Interviewer: What is the target, and where does the binder sit?

Designer: It is putative protein p17 from Acyrthosiphon pisum secondary endosymbiont phage 1, possibly one domain of it. A 63-residue minibinder lays two helices against a mostly helical site. All structures and binding outcomes here are computed predictions, not measurements.

Interviewer: The target sequence is: MMVSKKKMGRPSKLTVSLEKAKAYLMGEYKTVGDVVPNIAGLACYLNISRSTIYEWSSSSNVEFSDIVEGILALQENKLLNSGLKGEFNPTITKLMLSKHGYADKQETELSGKAGGAIKTDNKISIEFIGIPQRESAN

The starting binder is: DDNMTQLELGRLMLEIYSDNLEYMEYMYKKSGPSYEKRVKDLEILVKALKKFVKEEEEKEAAQ

The two are predicted to dock like this:
Amino acid sequence: MMVSKKKMGRPSKLTVSLEKAKAYLMGEYKTVGDVVPNIAGLACYLNISRSTIYEWSSSSNVEFSDIVEGILALQENKLLNSGLKGEFNPTITKLMLSKHGYADKQETELSGKAGGAIKTDNKISIEFIGIPQRESAN
Amino acid sequence: DDNMTQLELGRLMLEIYSDNLEYMEYMYKKSGPSYEKRVKDLEILVKALKKFVKEEEEKEAAQ
Repeated sequence: MMVSKKKMGRPSKLTVSLEKAKAYLMGEYKTVGDVVPNIAGLACYLNISRSTIYEWSSSSNVEFSDIVEGILALQENKLLNSGLKGEFNPTITKLMLSKHGYADKQETELSGKAGGAIKTDNKISIEFIGIPQRESAN
Repeated sequence: DDNMTQLELGRLMLEIYSDNLEYMEYMYKKSGPSYEKRVKDLEILVKALKKFVKEEEEKEAAQ
């Protein structure tokens, strides 16, 4: 029963968790030592189970699922940028790019010696998905 | 920071994308076919990451 908000002062666990989840995505993942935001890290930050995250995302909590989608997008952005700088295996980077809807059966050849040029052709697929990425500054 | 080895990064990515796959499988069951392609894409990525990690572990063992 979420609609009746009678000013009774105690926010629901979901309401408090939504604010914390937004903070986690927007930068608090760094302060707790996560290299990139991730679902397990969110669960730890909120002190809830991953199953609770799944239930909240699938029930009637579009805001919560949007936060999870933002985490996935930011992970991809950060990990793909590492691959584009040549810090990570090009074959895996190519596969990450292909999951944006370019993936097809050709990816069964991912052990090939992929060059960096291929991955740069697909970087356009990365965009900000509803995350107000308030810049990386504190 | 910084200078993660290829193996360390591969293991991190494997953990992260395996969690994503579980999430997407749950969403597929709950919300239906709109998640099917995302599940399939993550399955392929996770399999490739497992192979990559295994190969990197073999290289380290051969040193």

Each candidate is compared with the reference, the best design so far. Binder Leu45 rests against target Leu95 and Met96. Does L45M bind less or more avidly?

Designer: About equally avidly, as predicted. Methionine touches the same pair, so either hydrophobic side chain seems to fit. Leucine stays.

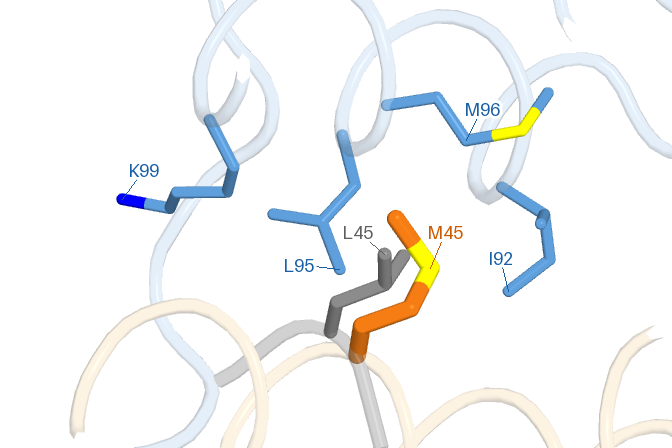
L45M near target Leu95 and Met96, with the old side chain gray, the new one orange and target residues blue. Here and below, any dashes link polar atoms that lie close in one sampled model; the discussion ignores those that don't recur across predictions.

Interviewer: Binder Glu22 forms a salt bridge with target Arg50 and a hydrogen bond with target Tyr54. What is the predicted consequence of E22D?

Designer: Negligible. The shorter aspartate loses both bonds and only grazes Tyr54, suggesting they are dispensable here. Glutamate stays.

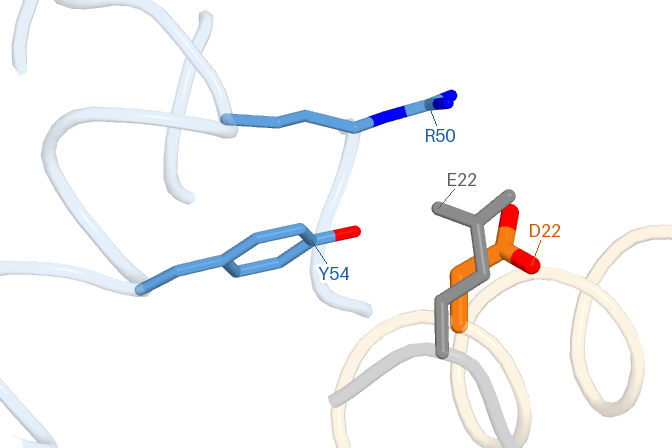
E22D beside target Arg50 and Tyr54.

Interviewer: Binder Ala48 only brushes target Ile92 and Leu95. How does A48L affect the bound state?

Designer: The modelled bound state is essentially unaltered. Leucine just skims Leu95, so its bulk apparently adds little packing. Alanine stays.

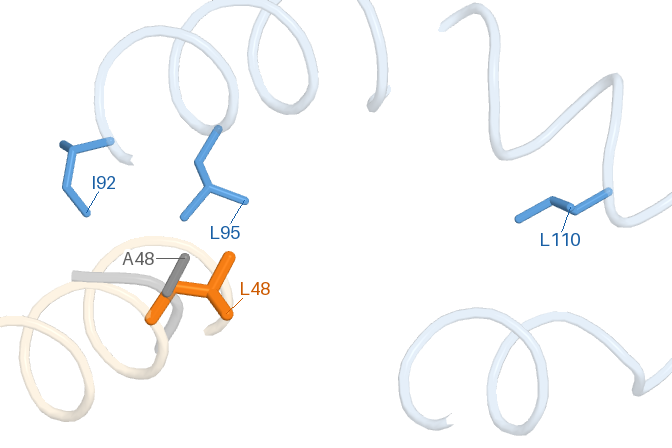
A48L with target Ile92, Leu95 and Leu110.

Interviewer: Binder Phe52 lies against target Phe88 and Asn89. In what direction, if any, does F52H move binding?

Designer: Slightly upward, by prediction. Histidine keeps both contacts, reaches target Ile92 and hydrogen-bonds to Asn89, which may suit this partly polar spot. This becomes the reference.

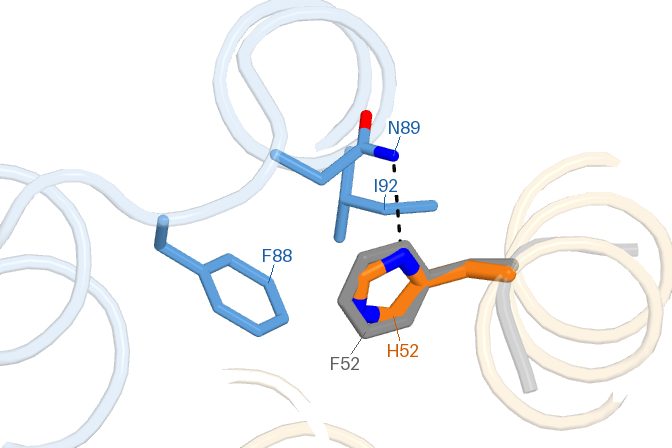
F52H with target Phe88, Asn89 and Ile92.

Interviewer: Binder Tyr23 sits among target Ile39, Tyr54, Ser57, Val68 and Leu72, and binder His52 has the contacts just described. How does Y23F/H52V change the interaction?

Designer: It is expected to strengthen it slightly. Both new residues keep the same neighbours, though the hydrogen bond from position 52 goes. Dropping tyrosine's hydroxyl may suit a largely hydrophobic pocket, but neither change is isolated. Both carry forward.

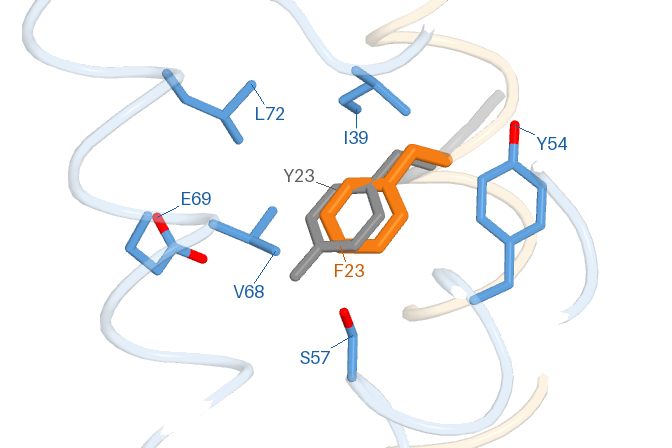
Y23F among target Ile39, Tyr54, Ser57, Val68 and Leu72.

Interviewer: Binder Gly10 grazes target Phe88, while binder Asp19 pairs with target Arg50 and hydrogen-bonds to the backbone of target Ala40. Does G10D/D19V disrupt binding?

Designer: No, predicted binding looks undisturbed, although the binder shifts. Asp10 brushes target Asn89, and Val19 leans on target Ile39 and Arg50. Nonpolar contact may offset the lost polar bonds. The reference stands.

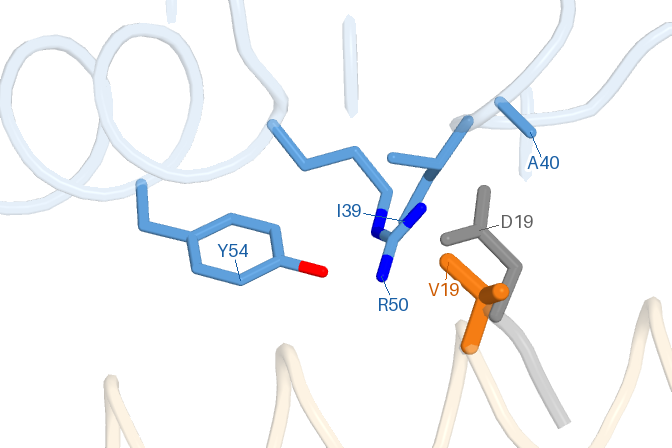
D19V with target Ile39, Ala40 and Arg50.

Interviewer: Binder Arg11 has no lasting target contact, Ile44 touches target Leu95, and Val52 meets target Phe88, Asn89 and Ile92. Does R11Q/I44P/V52H bind less or more avidly?

Designer: Less avidly, the prediction says. Gln11 remains unengaged, Pro44 hardly reaches Leu95, and His52 regains its bond to Asn89. Proline may strain the second helix, but the blame cannot be apportioned. The candidate is dropped.

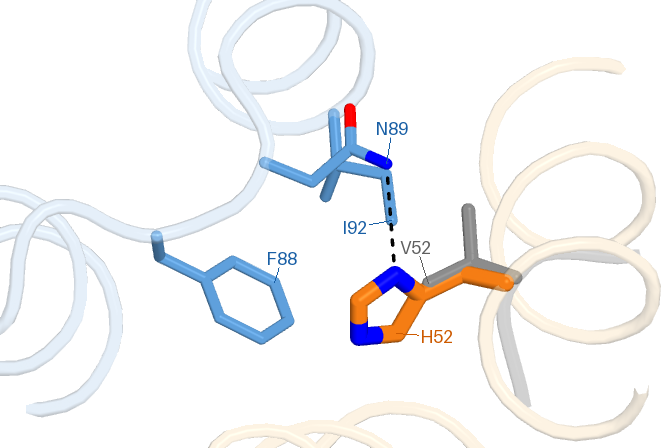
V52H beside target Phe88, Asn89 and Ile92.

Interviewer: D19T/I44P replaces the aspartate bonded to target Ala40 and Arg50, and the isoleucine on target Leu95. What is the consequence for binding?

Designer: Practically none is predicted. The binder repositions, with Thr19 against target Ile39 and Pro44 making no stable contact. So proline there does not always bring a decline. Neither change is kept.

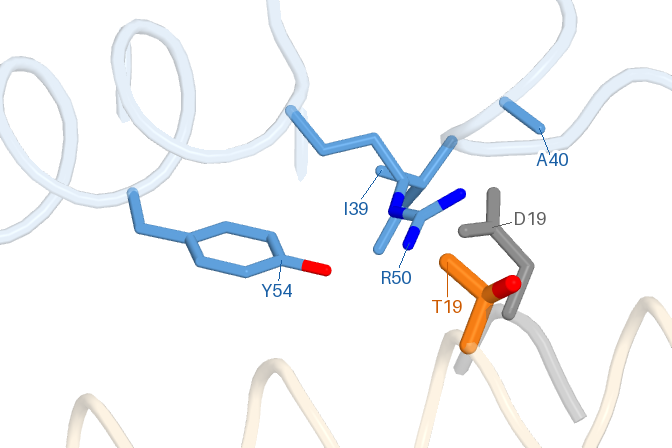
D19T with target Ile39, Ala40 and Arg50.

Interviewer: D19G removes that same aspartate side chain, the partner of target Ala40 and Arg50. What is its impact on the bound state?

Designer: The modelled bound state is destabilised. Glycine scarcely touches target Ile39, Arg50 and Tyr54, and binder Ile44 and Leu45 lose target Leu95. Unlike valine or threonine, it offers no replacement packing and may loosen the helix, which could explain the difference. The reference stands.

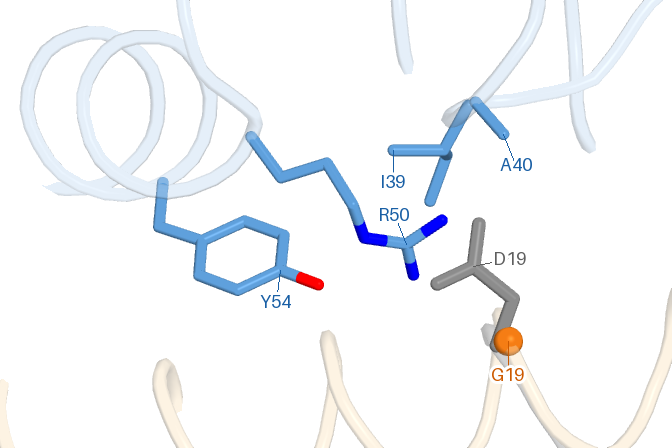
D19G with target Ile39, Ala40, Arg50 and Tyr54.

Interviewer: Binder Arg38 makes a salt bridge with target Glu69. Which way does R38K move binding?

Designer: Predicted binding stays about level. Lysine keeps the bridge, so either positive side chain seems adequate. Arginine remains.

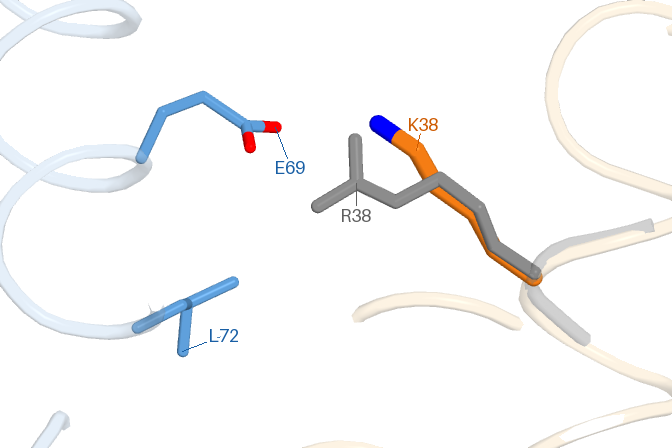
R38K near target Glu69 and Leu72.

Interviewer: Binder Tyr26 lies against target Tyr54. How does Y26K change the interaction?

Designer: It is expected to weaken it. Lysine still meets Tyr54, but binder Phe23 loses target Ile39 and Leu72. The ring at 26 may help seat its neighbour a helical turn away. Tyrosine stays.

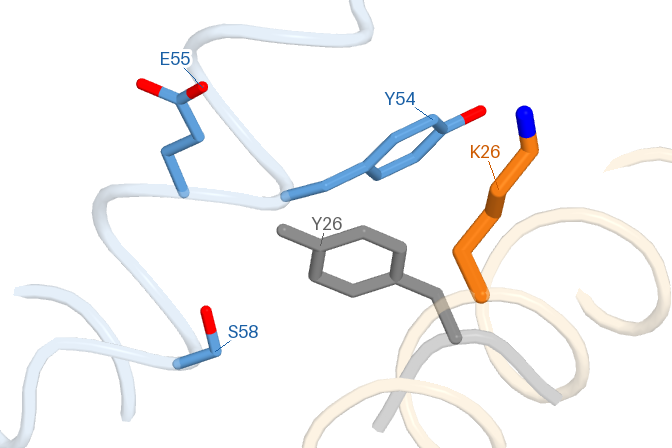
Y26K with target Tyr54, Glu55 and Ser58.

Interviewer: Binder Leu9 touches target Ser82 and Phe88, Phe23 fills the pocket around target Ile39 and Leu72, and Tyr26 meets target Tyr54. Does L9V/F23V/Y26M disrupt binding?

Designer: Yes, predicted binding is severely disrupted. No reliable arrangement emerges, so the new contacts are unknown. Shrinking these side chains together probably removes too much packing, though none can be singled out. All are discarded.

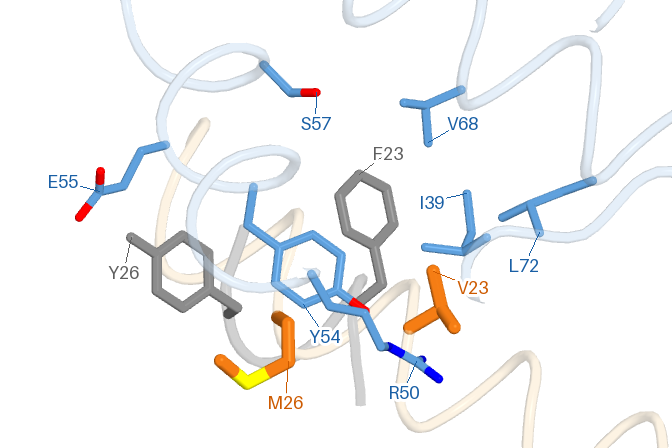
F23V/Y26M with target Ile39, Tyr54, Val68 and Leu72.

Interviewer: Binder Asn20 hydrogen-bonds to target Gln75. Does N20D bind less or more avidly?

Designer: More avidly, as computed. Aspartate loses that bond and only skims target Ile39, Leu72 and Gln75, so its own contacts don't explain the gain. Elsewhere, binder Lys37 reaches target Tyr102 and binder Leu42 reaches target Lys99. This becomes the reference.

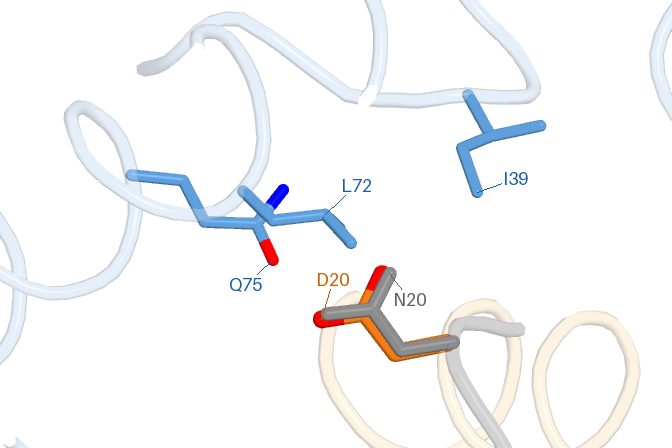
N20D near target Ile39, Leu72 and Gln75.

Interviewer: Binder Ile16 touches target Val36, Asn38, Gln75 and Leu79. Binder Asp19 still holds target Ala40 and Arg50, and binder Lys47 has no regular target partner. What is predicted for I16V/D19V/K47A?

Designer: Improvement. Val16 keeps Asn38 and Gln75, Val19 rests on target Ile39, and Ala47 stays unengaged. Binder Glu22 gains a hydrogen bond to target Tyr54, and binder Tyr26 reaches target Glu55. The first helix may settle better, but no single change earns the credit, and D19V brings no gain when paired with G10D. All three carry forward.

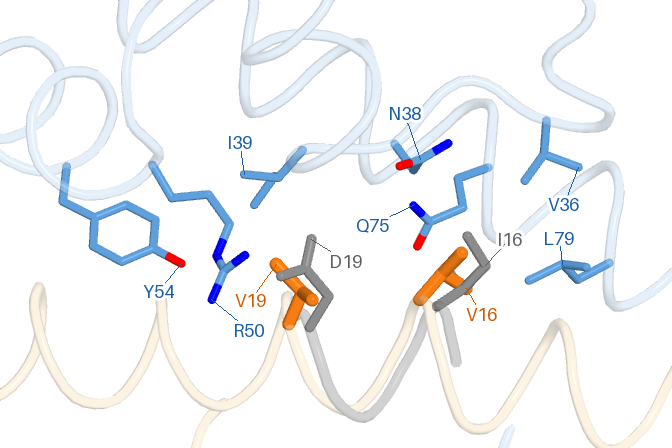
I16V/D19V with target Asn38, Ile39, Arg50 and Gln75.

Interviewer: Binder Glu25 has no consistent target contact. How does E25Q affect the bound state?

Designer: Its predicted stability is about the same. Glutamine also stays clear of the target, which probably makes the charge unimportant. Glutamate stays.

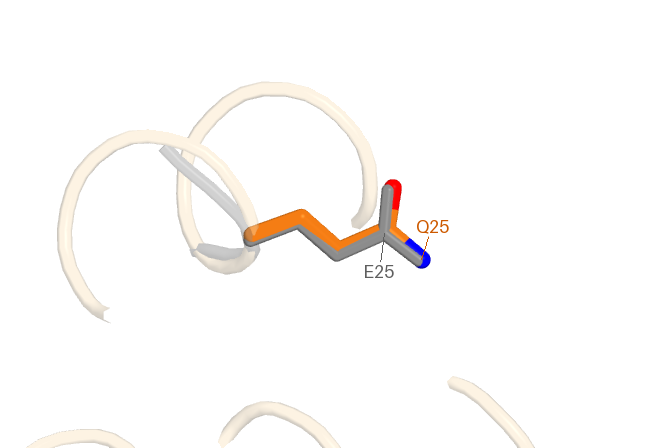
E25Q, with no target residue close enough to draw.

Interviewer: Which design is best overall?

Designer: The one carrying I16V/D19V/N20D/Y23F/K47A/F52V. It is predicted to bind far better than the start, with a confidently modelled interface.

Its sequence is: DDNMTQLELGRLMLEVYSVDLEFMEYMYKKSGPSYEKRVKDLEILVAALKKVVKEEEEKEAAQ

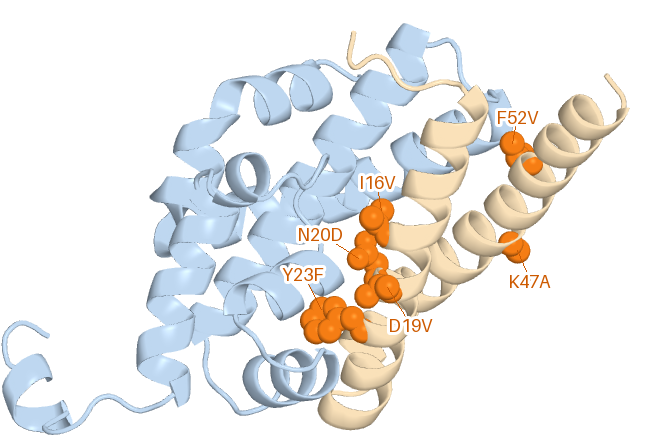
The final complex, with the target pale blue, the binder pale orange and side chains that differ from the start as orange spheres.

Interviewer: What does this target want from a binder?

Designer: The predictions favor hydrophobic contact along both helices. On the first, binder Leu9, Leu12, Met13 and Tyr17 together cover target Leu79, Phe88 and Met96. Aromatic rings at binder 23 and 26 meet target Tyr54, with Phe23 also reaching target Ile39, Val68 and Leu72. On the second, binder Ile44, Leu45 and Leu49 cover target Ile92 and Leu95, and methionine also serves at 45. Histidine or valine suits binder 52, beside target Asn89.

They also favor aspartate over asparagine at binder 20, and valines at 16 and 19 together with alanine at 47. Arginine or lysine at binder 38 can pair with target Glu69, while either salt bridge to target Arg50 seems individually expendable.

They disfavor glycine at binder 19, lysine at 26 and, most of all, shrinking 9, 23 and 26 together. Proline at 44 deserves caution, since neither candidate carrying it improves predicted binding.